# Shaping an antibody against Gin, the inhibitor of sigma-G

The target was Gin from Peptococcaceae: MRAEVYPVCRQCGQVPRYGLFDGFRIHGNFFCTECQERLLSAEIGSPFYLAMAAGLKEALRQKRGG

The starting binder was an antibody Fv: VH: EVQLVESGGGLVQPGGSLRLSCAASGFTVSDNSMHWVRQAPGKGLEWVGLIQSDKDLTIYDPKFQDRATISADNSKNTAYLQMNSLRAEDTAVYYCARFDYQNFDYWGQGTLVTVSS VL: DIQMTQSPSSLSASVGDRVTITCRASRDINDALNWYQQKPGKAPKVLIYYTDNLAEGVPSRFSGSGSGTDYTLTISSLQPEDFATYYCLQNDLVPFTFGQGTKVEIK

Predicted structure:
């Protein structure tokens, strides 16, 4: 199965196998499903949890612009 | 500690084929996004494709889709680039690189492929 | 795919000069823009990732800026070791695409 568009995950730098359907965007920032699932099972305060939370927070603060 | 070493370059006749190797140490190829980038003499960098073998995913720039194959052998911690139907314009230094987070953090030294009669 | 256009193609400068290199994408790349330095006979080395983040070990005279389709690498005070070729790279979408490069030469 091949996706038409392959984004890059802002958190891990990997390309999701199923393209845009394999994650979500906050403004222009893509976060893959794998990283979302890791966040949901990560211990609060772990290095992964903190990095992901910071990345999501930064993406939410961004404004679309030219 | 992290190291990438390309090999398999050399002189090839037009229409020929070549398989390049990218041996990795200090990290596991199967857990990482491995890319091939080439550079013709005196020219710029050109992205060829990627492999993420743990996700069974290989993607190419469309210009190489018909004649390039990227693969990995996880038991040897090595990625490969097979190029077929080679032409003079494929003469280049071929690099492998790891893409991690948001950039190419490690590159090999490159291996030269010369396509000439 | 996304085209990246770098300018200038080359420039001549003296040590101590401020150097500015621009990169324009054919579409919005959502700040997913790297800058790489390459010296002759060597592999490229990342300077800046995600528009304005300095890679580890890179001197603070290097900085990046931009958004949307227009991005800039600035070297605030050129040093002898900065004479090299510079490339931008977009990593918003696959296939990744490089700019054609900017050669910075000694005047």

The site centered on a Gin loop running from V5 to R17. Heavy CDR2 covered Y6 and the stretch around V15, heavy CDR3 followed R10 through G13, and light CDR3 lay along V5 through V8. Light CDR1 and CDR2 reached the target's G28 and N29.

Antibody residues here always carry the word heavy or light, and all others belong to Gin. Numbering is sequential along each chain. Every structure and effect on binding came from computation, with no experiment behind it.

## The contacts along Gin's loop

Step 1 paired heavy L57->M with light V94->F. Put simply, the swaps were predicted to make the antibody stick far less tightly. Both original residues had rested against Y6 and V15, and light V94 also shared a backbone hydrogen bond with Y6. The variant could not be placed reliably on Gin, so crowding by the larger phenylalanine is only a guess. The starting design remained the current lead.

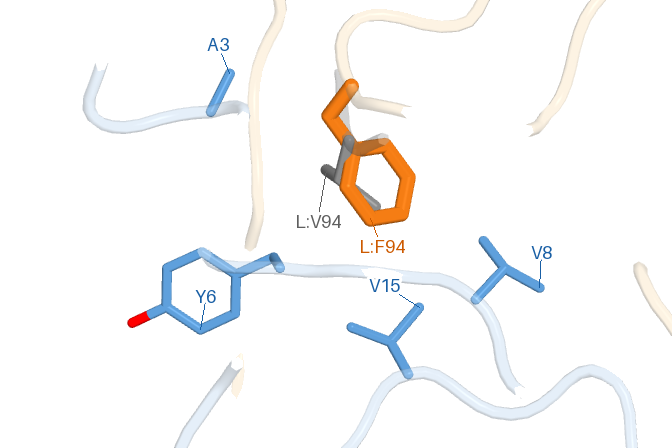
Light V94->F, with the old side chain in gray, the new one in orange, and target residues A3, Y6, V8 and V15 in blue. Throughout, dashed lines are the polar contacts of just the one model drawn; the description keeps to bonds found in a majority of the models.

Step 2 combined heavy Y101->P, light L93->I and light V94->E, and predicted affinity fell sharply. Heavy Y101 had made backbone hydrogen bonds with C12 and G13, while the light pair covered V5, Y6, P7 and V15. No dependable pose emerged. Proline lacks a backbone NH and glutamate brings charge to a greasy patch, so either could have hurt.

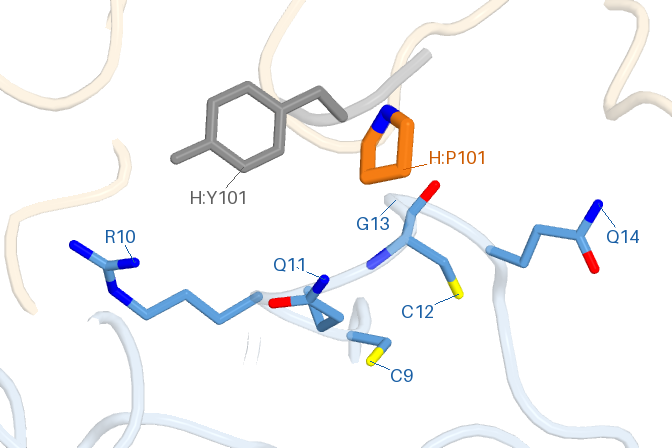
Heavy Y101->P, laid onto the earlier design's pose, beside target residues C9 through Q14.

When step 3 introduced heavy K55->Q and heavy I59->W, the modelled complex was weaker. The tryptophan kept the contact with Y6 and added V15. The glutamine, however, lost the lysine's hydrogen bond to Q14 and replaced its salt bridge to E34 with a hydrogen bond. Losing that charge pair may have outweighed the extra packing.

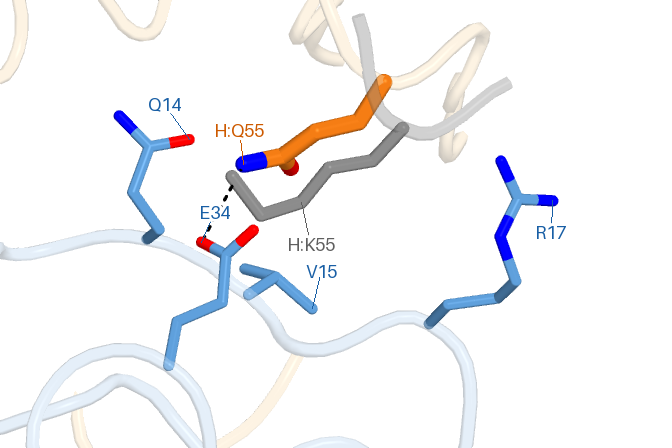
Heavy K55->Q with target residues Q14, V15, R17 and E34.

After heavy Q102->R and light D28->Q in step 4, the interface was predicted to be less stable. Heavy Q102 had hydrogen-bonded to the backbone of R10, whereas light D28 had no consistent partner. Placing one arginine near another could have caused repulsion, but the variant's position was too uncertain to tell.

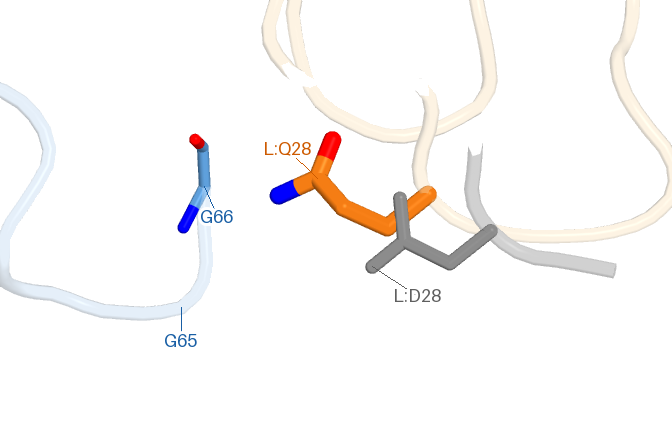
Light D28->Q with target residues G65 and G66.

## Heavy CDR2 and the patch around Y6 and V15

With heavy L57->F and heavy I59->L in step 5, the current lead was outperformed in predicted binding. The phenylalanine retained Y6, V15 and R17 and added P16, while the new leucine touched V15 as well as Y6. Heavy L50 also met V15, although heavy D31 lost its hydrogen bond to Q14. Fuller coverage of this largely nonpolar patch probably helped, and both swaps were carried forward.

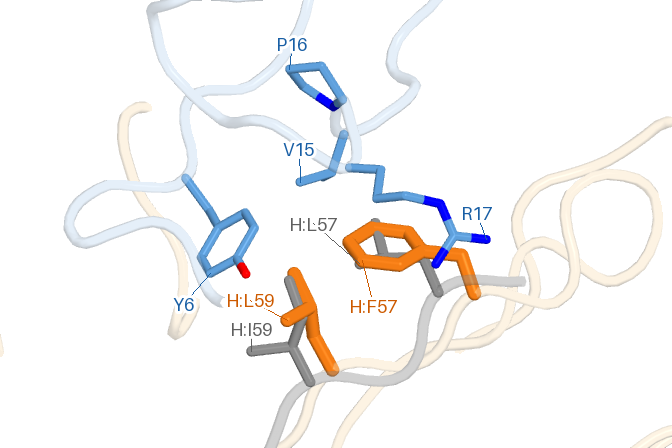
Heavy L57->F and heavy I59->L with target residues Y6, V15, P16 and R17.

Step 6 tried heavy F57->W with heavy Y101->N, which loosened the predicted grip. The tryptophan gained a hydrogen bond to the backbone of V15 but stopped packing against V15 and P16. The asparagine kept none of the tyrosine's contacts with R10, Q11 and G13. Either loss could explain the decline.

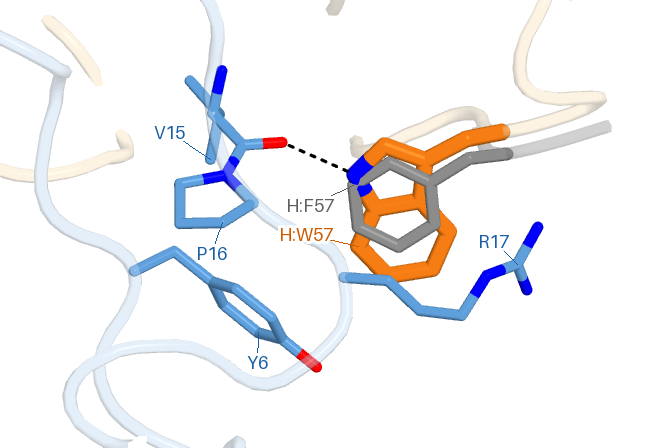
Heavy F57->W with target residues Y6, V15, P16 and R17.

## The light chain and the surface around R10

Step 7 brought in light N30->I, light D92->I and light F96->Y, and computed affinity dropped steeply. In the current lead, light N30 touched G28, light D92 shared a backbone hydrogen bond with V8, and light F96 leaned on that same valine. Two branched, nonpolar side chains may have suited these polar positions poorly, though there was no trustworthy pose to confirm it.

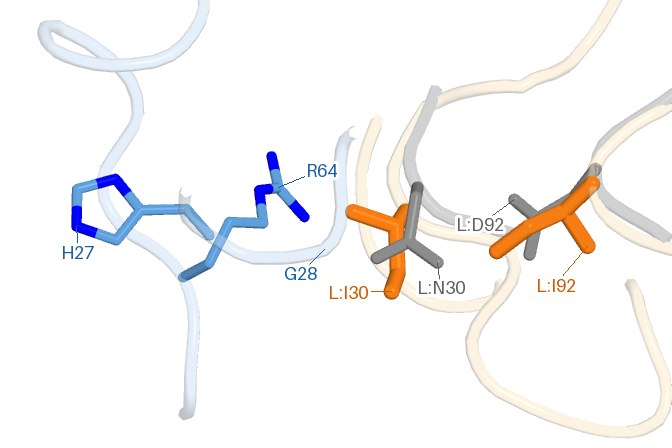
Light N30->I and light D92->I with target residues H27, G28 and R64.

When step 8 introduced heavy F99->G and light Y50->W, the predicted complex was much weaker. Glycine removed the ring that had rested on G13, and nearby heavy Y101 lost its backbone bond to that residue. The tryptophan still lay against R10 but lacked the tyrosine's hydrogen bonds to R10 and N29. One possibility is that glycine left heavy CDR3 more flexible and poorly supported.

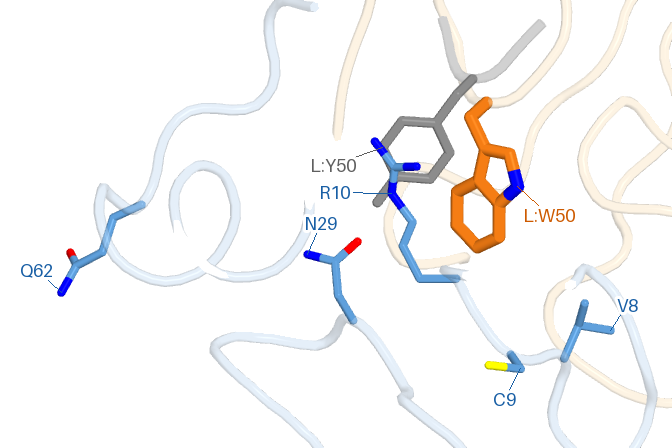
Light Y50->W with target residues V8, C9, R10, N29 and Q62.

The interface after light D28->Y, light N30->L and light D31->L in step 9 was less stable in the model. The tyrosine found no lasting partner, while the leucines contacted G28 and Q62. Elsewhere, hydrogen bonds from heavy Y101 to G13 and from light Y50 to R10 disappeared. A greasier light CDR1 apparently offered too little in return.

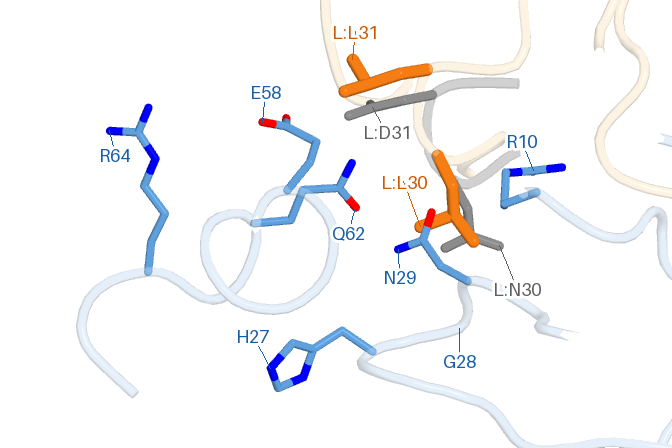
Light N30->L and light D31->L with target residues including R10, G28 and Q62.

## The flanks of the loop and its R10 contacts

Against heavy K55->R and light L93->Y in step 10, the current lead remained by far the better predicted binder. Heavy K55 had linked Q14, R17 and E34, and light L93 had sat against V5 and P7. Arginine preserves the positive charge, so added bulk at either position is a possible cause, but the variant gave no clear binding geometry.

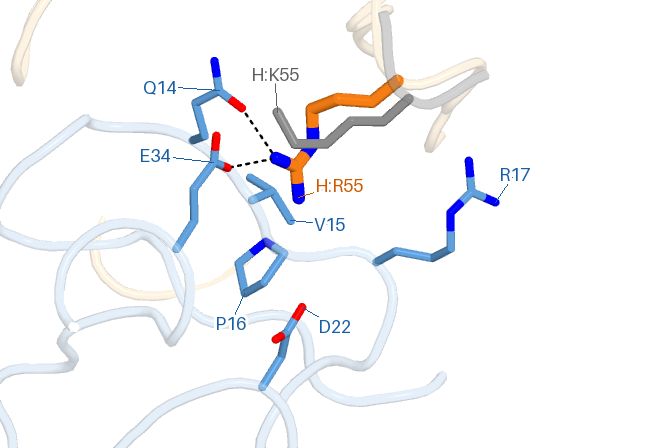
Heavy K55->R with target residues including Q14, R17 and E34.

Step 11 made the swaps heavy Q102->W and light D31->Y, leaving an antibody expected to stick less tightly. The tryptophan kept the packing against R10 but lost the glutamine's hydrogen bond to its backbone, and heavy Y101 lost its bond to G13. New packing, from light Y31 onto Q62 and heavy Y101 onto C12, seemingly did not compensate.

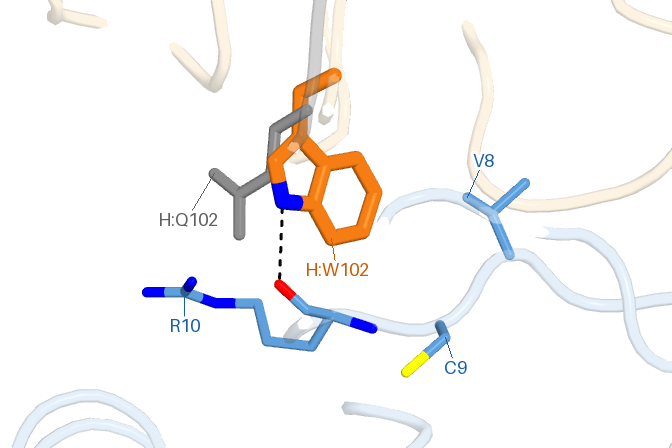
Heavy Q102->W with target residues V8, C9 and R10.

Step 12 paired heavy F57->L with light Y50->L, and predicted affinity stayed about level. Heavy L57 gave up Y6 and P16, while light L50 touched R10 without the tyrosine's hydrogen bonds. Packing on V15 and G13 also thinned elsewhere. A new salt bridge from light D92 to R25 may have offset some of this, but the contacts do not fully explain the tie. Neither swap was kept.

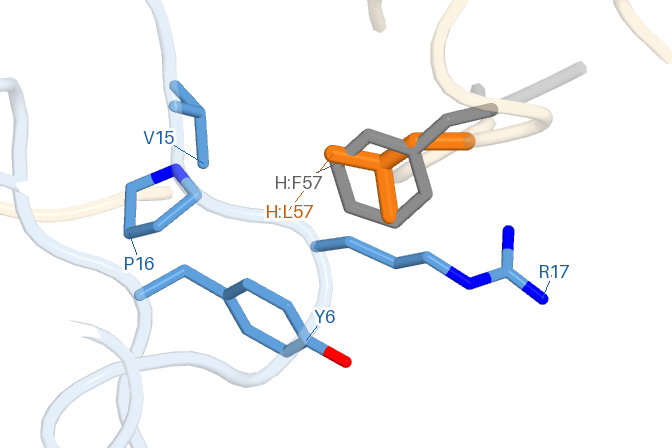
Heavy F57->L with target residues Y6, V15, P16 and R17.

When step 13 introduced heavy Q102->Y and light V94->M, the computed complex was far weaker. The swaps removed the amide that bonded to the backbone of R10 and lengthened the compact side chain beside Y6 and V15. With no credible pose, the cause stayed open, although both positions had figured in earlier setbacks.

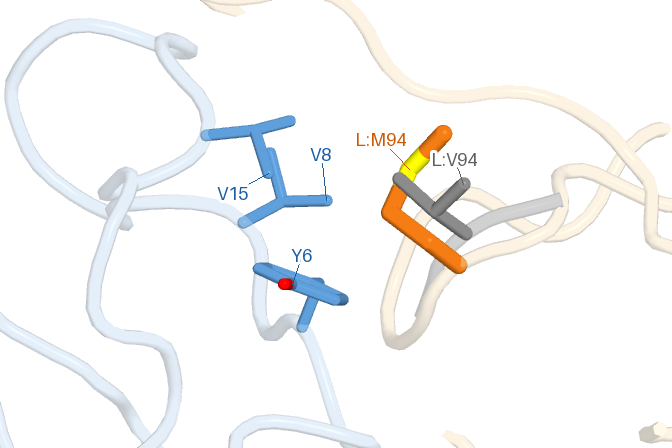
Light V94->M with target residues Y6, V8 and V15.

## Around Q14, V15 and G28

After heavy S33->P and light Y50->W in step 14, the interface was predicted to be more stable. The proline settled against Q14, where serine had made no regular contact, and the tryptophan lay across R10 and N29. The gain came despite several lost hydrogen bonds, including the one from heavy Y101 to G13.

The same tryptophan had appeared in step 8, which suggests that its companion swap mattered a good deal. Proline may have helped by stiffening heavy CDR1 as well as adding contact. Both swaps joined the current lead.

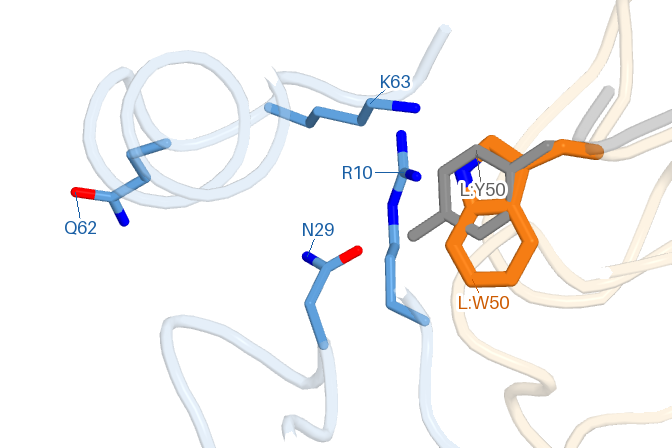
Light Y50->W with target residues R10, N29, Q62 and K63.

With heavy L59->I and light D31->N in step 15, the current lead was roughly matched in modelled binding. The isoleucine held Y6 but lost V15, the asparagine only grazed Q62, and heavy Y101 recovered its bond to G13. These small changes may have cancelled out, and the swaps were not carried forward.

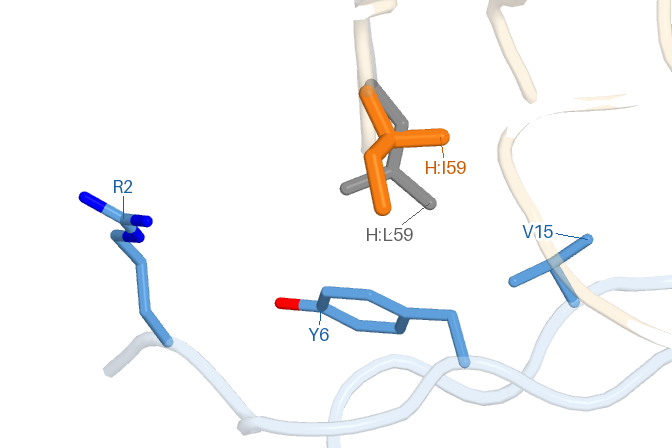
Heavy L59->I with target residues R2, Y6 and V15.

Step 16 combined light N30->Y, light N91->Y and light F96->L, which together tightened the predicted grip. Light Y30 kept the G28 contact and added a backbone hydrogen bond with R10. Light Y91 only brushed V8 and R10, and light L96 had less contact with V8 than the phenylalanine had.

Their neighbors adjusted too: heavy F99 reached V8, heavy Y101 regained its bond to G13, and light W50 traded R10 for E58. The benefit may have come from this shared repacking, so no single swap can take the credit. All three were kept.

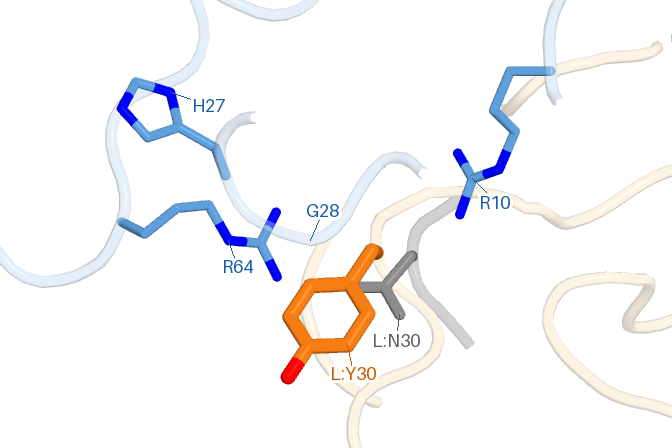
Light N30->Y with target residues R10, H27, G28 and R64.

## The whole interface

The best design carried heavy S33->P, heavy L57->F and heavy I59->L, along with light N30->Y, light Y50->W, light N91->Y and light F96->L. It was predicted to bind far better than the start, with a confidently modelled interface.

Its sequence was: VH: EVQLVESGGGLVQPGGSLRLSCAASGFTVSDNPMHWVRQAPGKGLEWVGLIQSDKDFTLYDPKFQDRATISADNSKNTAYLQMNSLRAEDTAVYYCARFDYQNFDYWGQGTLVTVSS VL: DIQMTQSPSSLSASVGDRVTITCRASRDIYDALNWYQQKPGKAPKVLIYWTDNLAEGVPSRFSGSGSGTDYTLTISSLQPEDFATYYCLQYDLVPLTFGQGTKVEIK

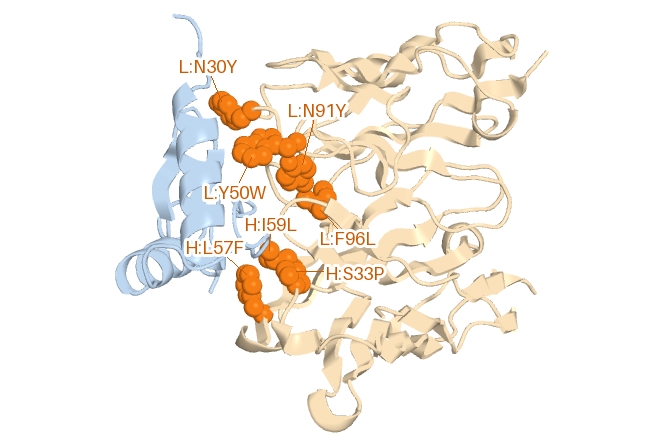
The final complex, with Gin in pale blue, the antibody in pale orange, and side chains that differ from the start as orange spheres.

Against Gin, the predictions favor nonpolar cover over Y6, V15 and P16. Heavy F57 and heavy L59 supplied it, although variants restoring either original residue could tie. Compact aliphatic side chains at light L93 and light V94 held the stretch from V5 to P7. Around this core, the favored combinations put proline at heavy 33 against Q14 and aromatic rings at light 30 and light 50, against G28 and E58.

They also favor polar partners for the loop's exposed backbone. Heavy Q52 and heavy Q102 reached it with their side-chain amides, while heavy Y101, light D92 and light V94 used their own backbones. Complementary charges completed the fit, with heavy K55 facing E34 and light D92 facing R10.

The changes to avoid are less certain, because every swap came with others. Still, predicted binding fell whenever light V94 became larger or charged, whenever light L93, heavy K55 or heavy Q102 was replaced, and whenever heavy F99 or heavy Y101 lost its aromatic ring. The predictions favor keeping those residues and improving the packing around them.